# Editing a minibinder against ketohydroxyglutarate aldolase

The target is ketohydroxyglutarate aldolase from Geodermatophilaceae.

Target sequence: MTHVSVTVDDGHLSALDGVVQGLRARGMQVDQVLDGLGIITGSVPPGTLGALSGVAGVVSVDEQLSHRVPPPDAPVQ

Starting binder sequence: SLLMQMLIILPTMFGSEEAARFFRRKVLEDHGLGPDDEPTADQQLKTFQKHENYYRAMPEGDRRYNILADRLRAAIKRENQ

This is the structural model for those sequences.
């Protein structure tokens, strides 16, 4: 599974449920609907990322950035 | 809340949990807010823009910064309805 963020067109912000249904039909497991931002987060099987761009209302699909050099030791807190 | 949505999206967009902690700290500091205050979309956009060099320095940072700045502008419109 590849984690992604889907950006929704301004004109579809009041119709996010329809965009979510379209994304799920294309195989996306939706985790969060960020309705204030118009962003939907979740995960897709490898190789299905391009299918999400065909959903009405989708402006872009962005993979979660991989850390180029993960912190070797990150004291949290 | 819109702030929580920013805290969710920032690690995804910039690949760093530190980006979310940075943003929360700065929005509260920049606008004199306490930990229980909810910043407006306008306050969040202003802080995001004030610290743009931090975000733009990350991989694809210019594009991803512009995406989120645009999403905050859309959120301002929704708050004004």
């Amino acid at each position: 599974m590849t984690h992604v963020s889907v950006t929704v067109d301004d004109g579809h912000l009041s119709a996010l449920d329809g965009v979510v249904q379209g994304l799920r039909a294309r195989g996306m497991q939706v985790d969060q609907v960020l309705d204030g931002l118009g962003i939907i987060t979740g995960s897709v099987p490898p190789g299905t990322l391009g299918a999400l761009s065909g959903v009405a209302g989708v402006v872009s699909v962005d993979e979660q950035l991989s850390h180029r050099v993960p912190p070797p030791d990150a004291p949290v807190q | 809340s819109l702030l929580m949505q920013m805290l969710i999206i920032l690690p995804t967009m910039f690949g760093s949990e530190e980006a979310a902690r940075f943003f929360r700290r700065k929005v509260l500091e920049d606008h004199g807010l306490g930990p229980d205050d909810e910043p407006t979309a306008d306050q969040q956009l202003k802080t995001f823009q004030k610290h743009e060099n931090y975000y733009r320095a990350m991989p694809e940072g210019d594009r991803r910064y512009n995406i989120l700045a645009d999403r905050l502008r859309a959120a301002i419109k929704r708050e004004n309805q």

All structures and outcomes here are computed predictions about the binding interface, not measurements.

## Mutant 1: M6→F/G15→L

Q: Is the predicted effect of M6→F/G15→L on affinity enhancing, neutral or detrimental?

A: Neutral. In binder helix 1, F6 rests on target L37 just as methionine does. The binder's loop residue G15 only grazes target L65, whereas leucine lies against both L65 and S66. The added nonpolar contact brings no clear gain, so the starting design remains the parent, meaning the best design so far.

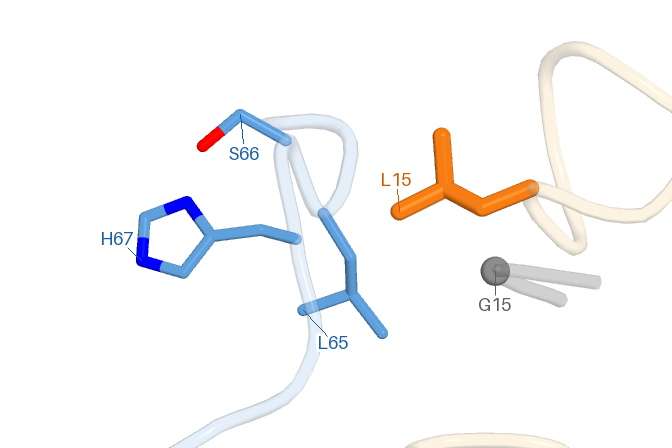
G15→L beside target L65, S66 and H67, with the old side chain in gray, the new one in orange and target residues in blue. Each close-up shows one of several predicted models, with close polar atoms joined by dashes; the description keeps to bonds found in a majority of the models.

## Mutant 2: A74→S

Q: How does A74→S affect the modelled bound state?

A: It is stabilised. Alanine in binder helix 4 scarcely reaches target D10, while serine forms a hydrogen bond with it. A small hydroxyl is a natural partner for a carboxylate, which probably explains the gain, although binder P59 also picks up contact with target H67. This mutant becomes the parent.

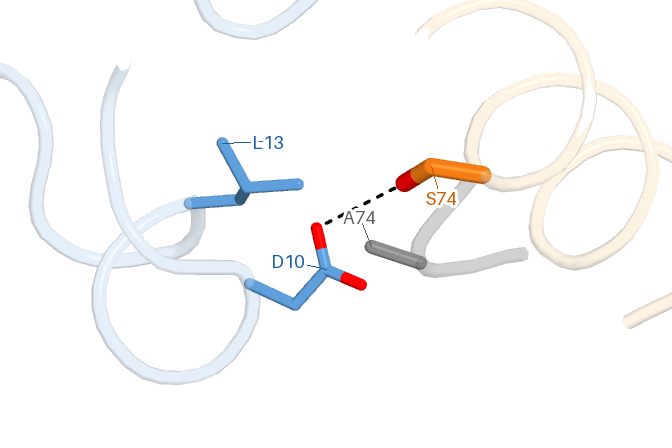
A74→S with target D10 and L13.

## Mutant 3: Q5→E

Q: What is the predicted binding verdict on Q5→E?

A: Indifferent, with no real change. In binder helix 1, glutamate keeps glutamine's contact with target L34 and L37 and its hydrogen bonds to the backbone of G36 and L37. It also leans on G36, but the hydrogen bond to target D35 gives way to a close approach of negative charges. The retained contacts may be why this is tolerated. The parent stays.

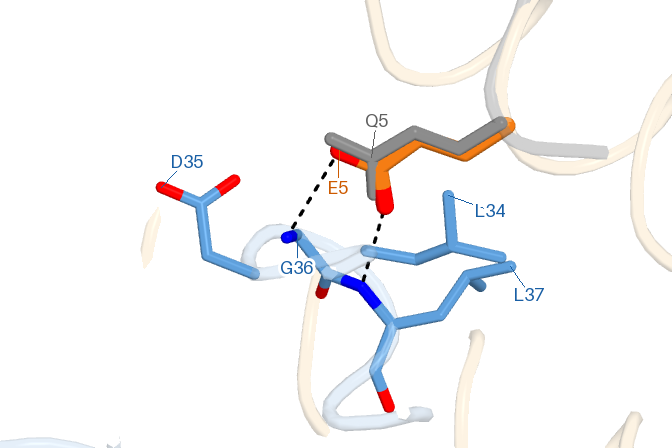
Q5→E alongside target L34, D35, G36 and L37.

## Mutant 4: I76→A

Q: Is I76→A expected to help or hurt how the binder sticks to the target?

A: It should help. Neither isoleucine nor alanine at this site in binder helix 4 makes lasting contact with the target, and binder P59 loses its contact with target H67. The contacts do not explain the improvement. The new parent carries A74→S/I76→A.

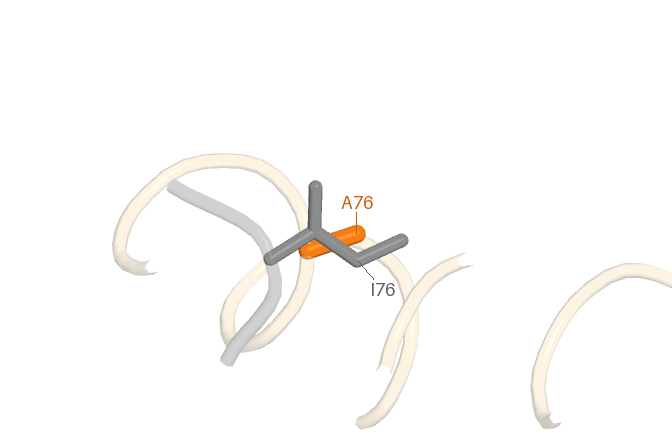
I76→A, with no target residue near enough to be drawn.

## Mutant 5: S16→F/R71→A

Q: Is the S16→F/R71→A mutant predicted to bind better or worse than the parent?

A: Worse. From binder helix 4, R71 forms a salt bridge with target D10, donates a hydrogen bond to the L37 backbone and lies against T7, L37 and I39. Alanine keeps only nonpolar contact with L37. In a binder loop, F16 reaches target P70, where serine has no regular partner. Losing the arginine is the likelier cause, though neither edit is tested alone. Both are dropped.

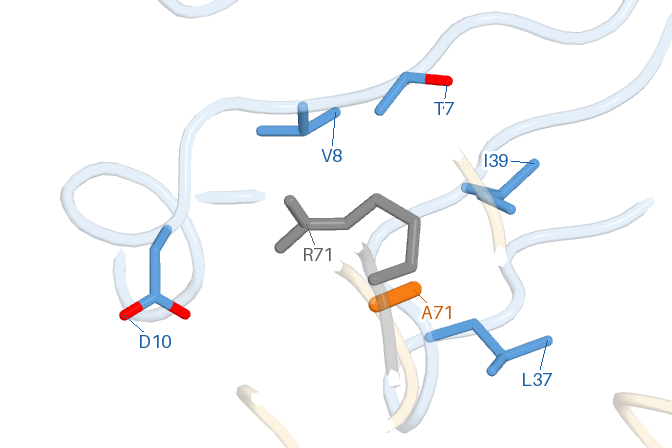
R71→A with target T7, V8, D10, L37 and I39.

## Mutant 6: P59→L

Q: How would you classify P59→L for computed affinity: enhancing, neutral or detrimental?

A: Neutral. Proline in this binder loop just brushes target L65, and leucine settles against it more fully. Extra hydrophobic contact here seems to count for little, and the parent is unchanged.

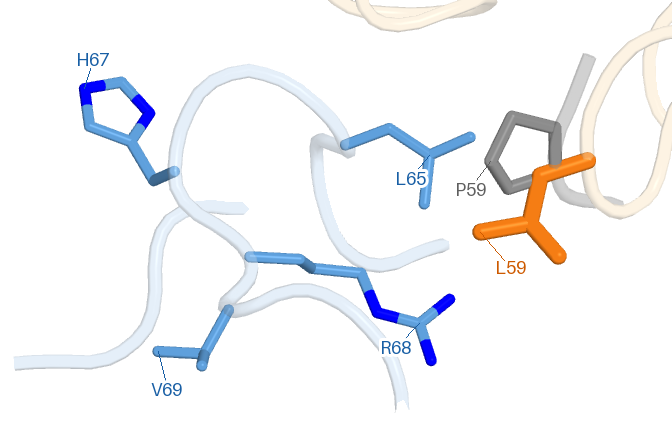
P59→L near target L65, H67, R68 and V69.

## Mutant 7: I9→V/E17→A

Q: How would you characterise the impact of I9→V/E17→A on the predicted bound state?

A: It is destabilised. In binder helix 1, V9 still meets target L34, L37 and I39, though it is a carbon smaller than isoleucine. In binder helix 2, E17 lies against target R68 and forms a salt bridge with it, and alanine gives up that interaction. The lost charge pair, looser filling of the hydrophobic patch, or both could be responsible. The parent is kept.

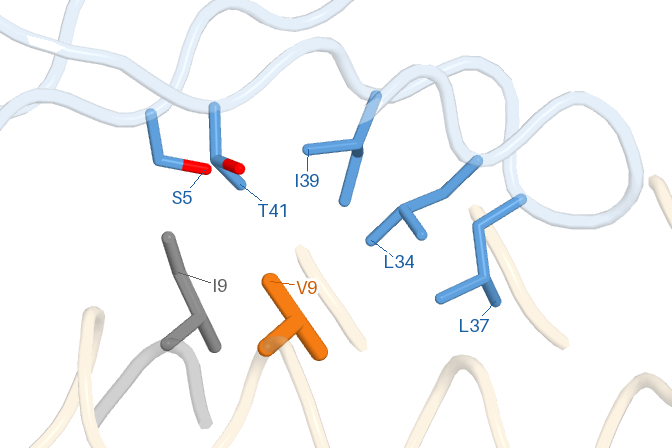
I9→V facing target S5, L34, L37, I39 and T41.

## Mutant 8: R71→I/S74→W

Q: What is the computed verdict on R71→I/S74→W?

A: Unfavorable, with far weaker predicted binding. In binder helix 4, I71 preserves contact with target T7, L37 and I39 but loses the salt bridge to D10 and the hydrogen bond to the L37 backbone. Binder W74 presses against target D10 without serine's hydrogen bond. Replacing an aspartate's polar partners with bulky, largely nonpolar groups plausibly accounts for the cost, though each edit's share is unknown. Neither is carried forward.

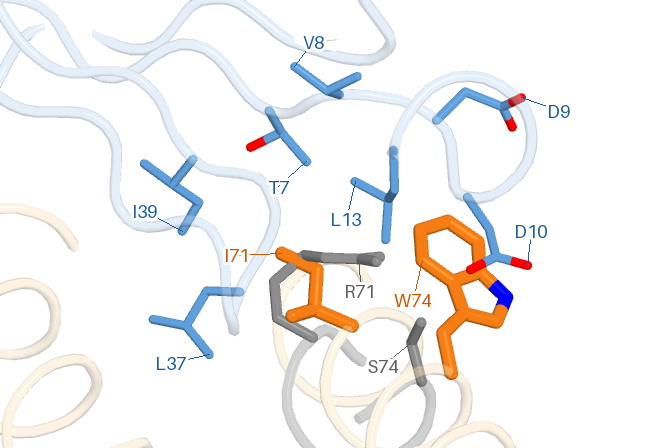
R71→I/S74→W with target residues including T7, D10, L13, L37 and I39.

## Mutant 9: Q5→V/I67→N

Q: Would Q5→V/I67→N help or hurt the binder's modelled hold on the target?

A: It is predicted to hurt a great deal. Binder V5 still touches target L34 and L37 but cannot make glutamine's hydrogen bonds to D35 and the backbone of G36 and L37. In binder helix 4, N67 gains hydrogen bonds to target T7 and D62, which isoleucine only skims. Elsewhere, binder M6 and I9 lose contact with target L37, and binder R71 loses its hydrogen bond to that residue's backbone.

The disruption around target L37 appears to outweigh the new bonds, but either edit could contribute to it. The parent stands.

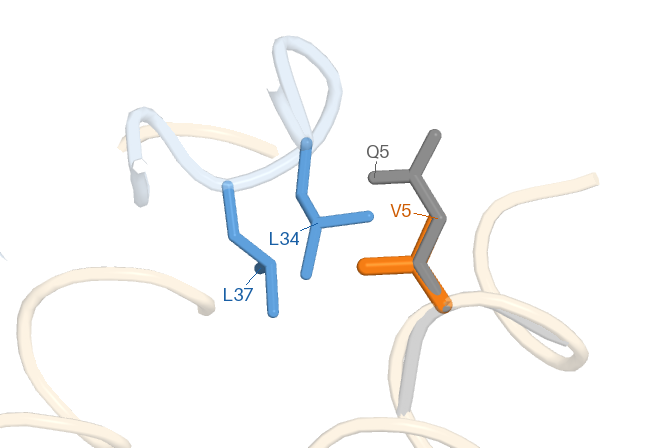
Q5→V beside target L34 and L37, with the old binder laid onto the new pose.

## Mutant 10: R64→F

Q: Should the R64→F mutant be expected to bind better or worse than the parent?

A: Neither; about the same. Phenylalanine in binder helix 4 keeps arginine's contact with target L65 and gives up its hydrogen bond to the E63 backbone. Binder E60 also comes to rest on target L65. The lost bond may be dispensable, or the new contact may offset it. The parent keeps R64.

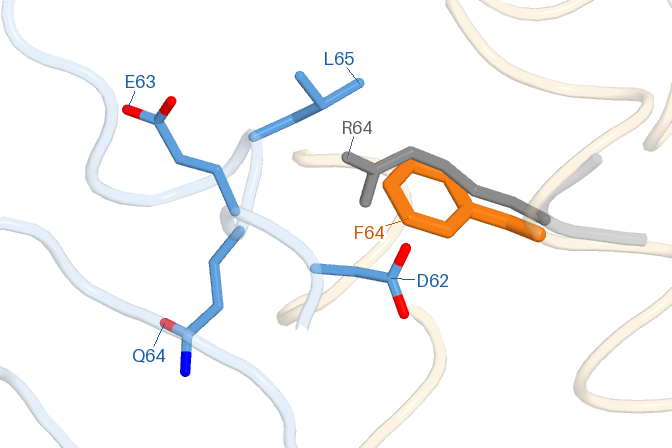
R64→F along target D62, E63, Q64 and L65.

## Mutant 11: A75→L

Q: Is A75→L enhancing, neutral or detrimental for predicted affinity?

A: Strongly detrimental. Alanine in binder helix 4 lightly touches target G36, while leucine pushes up against it and the binder shifts position. Binder I67 gains contact with target T7, and binder R71 bonds to the backbone of target V8. However, binder L2 leaves target G36, R71 leaves target I39, and binder S74 loses its hydrogen bond to target D10. There seems to be too little room for leucine in the original arrangement. The edit is discarded.

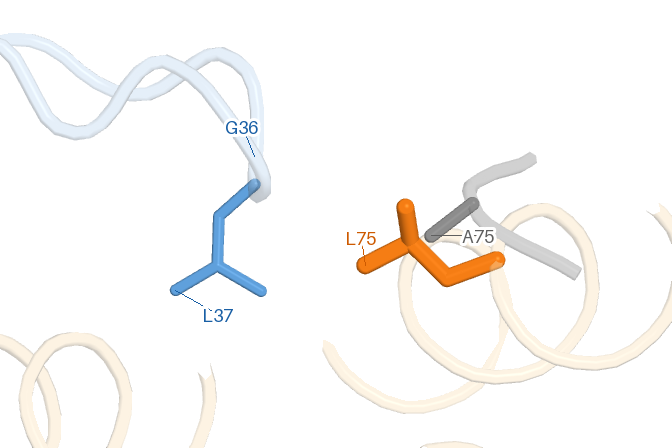
A75→L opposite target G36 and L37.

## Mutant 12: P59→K

Q: What does P59→K do to the modelled bound state?

A: It leaves it essentially unaltered. Lysine in the binder loop lies against target L65, which proline hardly reaches. Leucine behaves similarly, so this position appears to accept quite different side chains without rewarding the fuller contact. The parent retains proline.

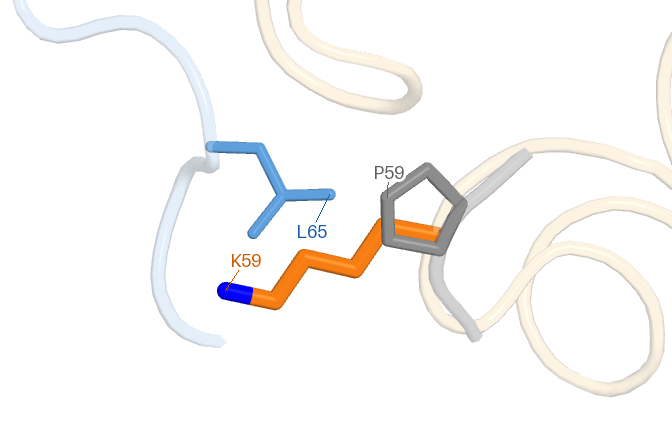
P59→K next to target L65, with the old binder superimposed on the new pose.

## Mutant 13: I9→Y/E18→F

Q: What binding verdict do the predictions give I9→Y/E18→F?

A: Indifferent, with little change. Binder Y9 covers target L34, L37 and I39, as isoleucine does, and position 18 in binder helix 2 has no settled target contact before or after. Binder M13 gains contact with target S5, and binder L68 with target L37. The patch seems able to accommodate an aromatic ring, at least in this pairing. Neither edit is kept.

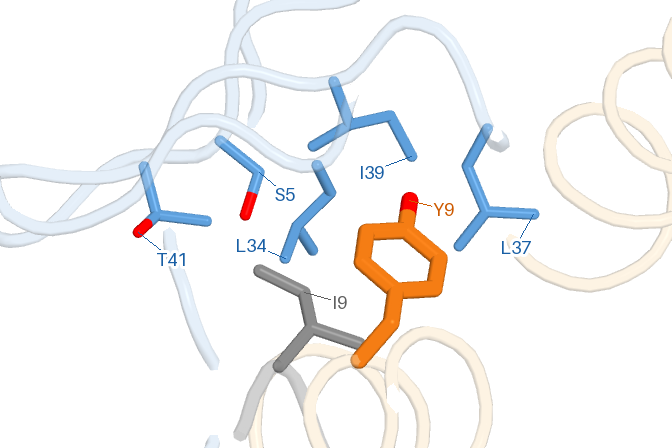
I9→Y facing target S5, L34, L37, I39 and T41.

## Mutant 14: E29→M

Q: Is E29→M predicted to help or hurt how the binder sticks?

A: It likely has no real effect. Neither glutamate nor methionine at this site in binder helix 2 engages the target consistently, so removing the charge presumably matters little to the interface. The parent stays.

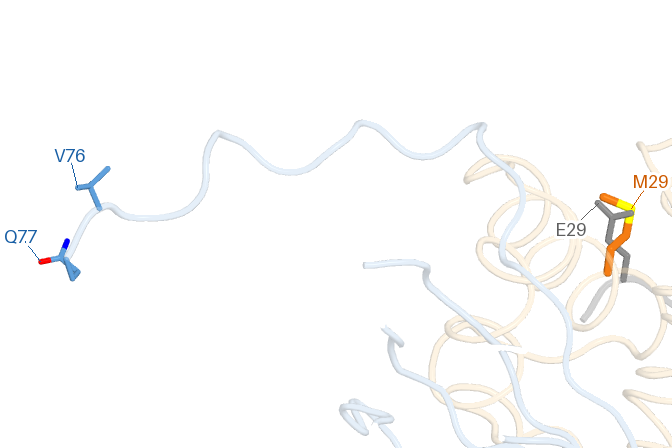
E29→M with target V76 and Q77.

## Mutant 15: Y54→F

Q: Would the Y54→F mutant bind better or worse than the parent in the predictions?

A: About the same. The edit removes a hydroxyl from a ring in binder helix 3. Neither ring has a persistent partner on the target, which fits the outcome. Tyrosine remains in the parent.

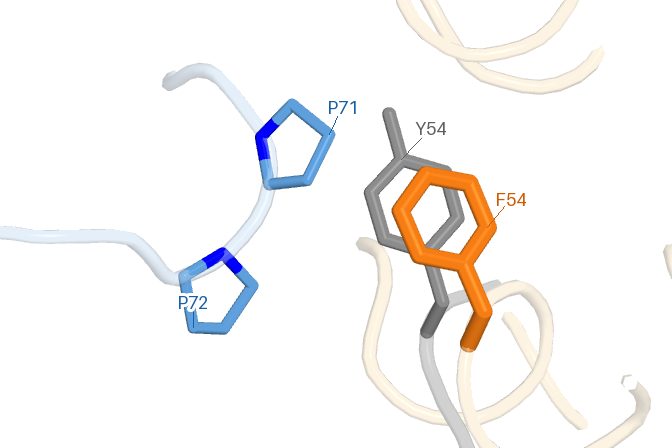
Y54→F with target P71 and P72.

## Mutant 16: F14→V/A75→V

Q: Is the computed effect of F14→V/A75→V on affinity enhancing, neutral or detrimental?

A: Detrimental. Before and after, position 14 in binder helix 1 only grazes target L65, and binder position 75 only grazes target G36. The changes lie elsewhere: binder L2, I9 and R71 lose contact with target G36, L37 and I39, respectively. Binder M13 now touches target D62, and binder E60 brings its negative charge near that same aspartate.

The losses at binder L2 and R71 echo A75→L, suggesting that bulk at position 75 again plays a part, but F14→V may also contribute. Both edits are dropped.

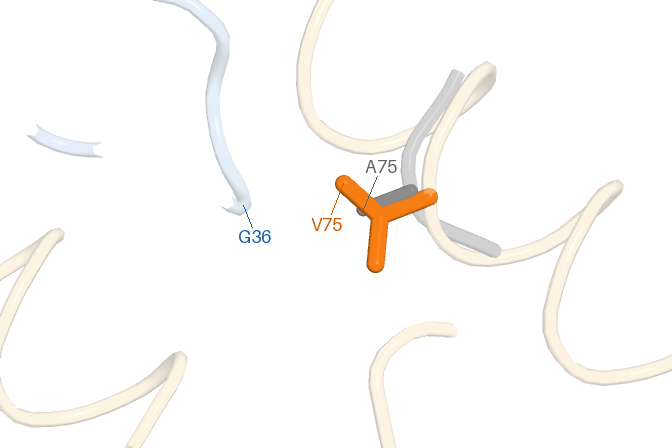
A75→V opposite target G36.

## Mutant 17: T12→K/Q44→M

Q: How would you characterise the impact of T12→K/Q44→M on the modelled bound state?

A: It is stabilised. In binder helix 1, K12 keeps threonine's contact with target Q64 and adds a backbone-to-backbone hydrogen bond with target L65. Position 44 in binder helix 3 makes no sustained target contact as either residue. The new bond is a plausible source of the gain, although the edits are not tested separately. Because it joins main-chain atoms, it may reflect a change in local fit more than lysine's charge. Both edits are carried forward.

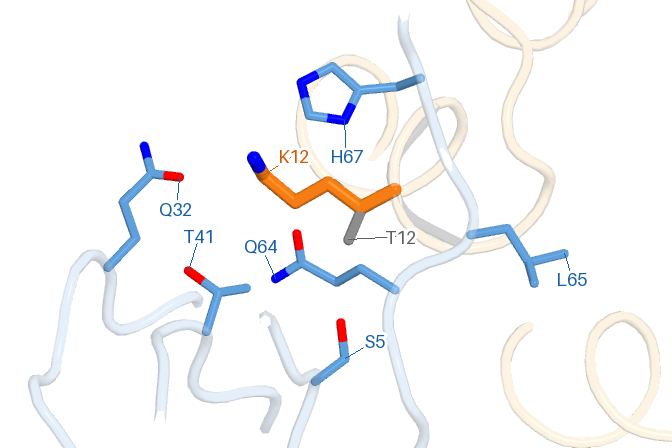
T12→K among target residues including Q32, Q64, L65 and H67, with the old binder laid onto the new pose.

## The resulting design

Mutant 17 is the best overall. It carries T12→K/Q44→M/A74→S/I76→A, ranks far above the starting design in the predictions, and has a confidently modelled interface.

Final binder sequence: SLLMQMLIILPKMFGSEEAARFFRRKVLEDHGLGPDDEPTADQMLKTFQKHENYYRAMPEGDRRYNILADRLRSAAKRENQ

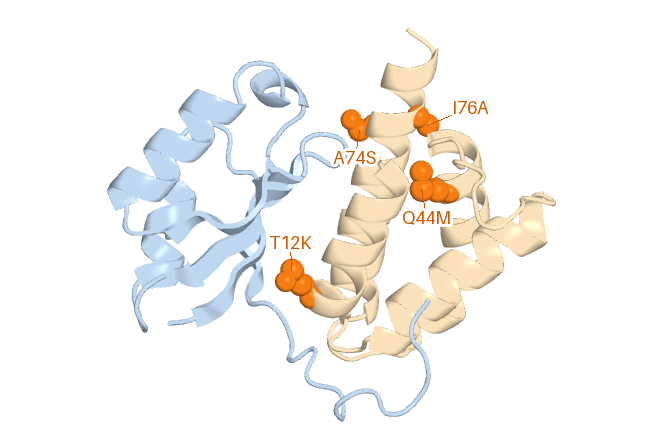
The whole final complex, with the target in pale blue, the binder in pale orange and the side chains that differ from the start as orange spheres.

## What this target wants from a binder

The predictions favor nonpolar cover over target L34, L37 and I39, with polar bonds around it. Binder helix 1 supplies much of that cover through L2, M6, I8 and I9, and aromatic replacements at 6 and 9 are tolerated in the pairs tried. Binder position 5 appears to need a side chain that bonds to the backbone of target G36 and L37, as glutamine does. Binder K12, favored together with M44, adds a backbone link to target L65.

On binder helix 4, the predictions favor arginine at 71 and a small hydrogen-bond donor, serine, at 74, both directed at target D10. Alanine is preferred over leucine at binder position 75, where space seems tight, and over isoleucine at 76, for reasons the contacts do not reveal. Binder R63 pairs with target D62, and binder R78 meets target L13 and the G36 backbone, though neither arginine is tested by an edit.

The predictions argue against enlarging binder position 75. They also disfavor mutants that strip the polar contacts of binder Q5 or R71, or that shorten I9 while removing the charge of E17, although that evidence comes from paired edits. Simply adding side-chain contact with target L65 from binder positions 15 or 59 brings no predicted gain.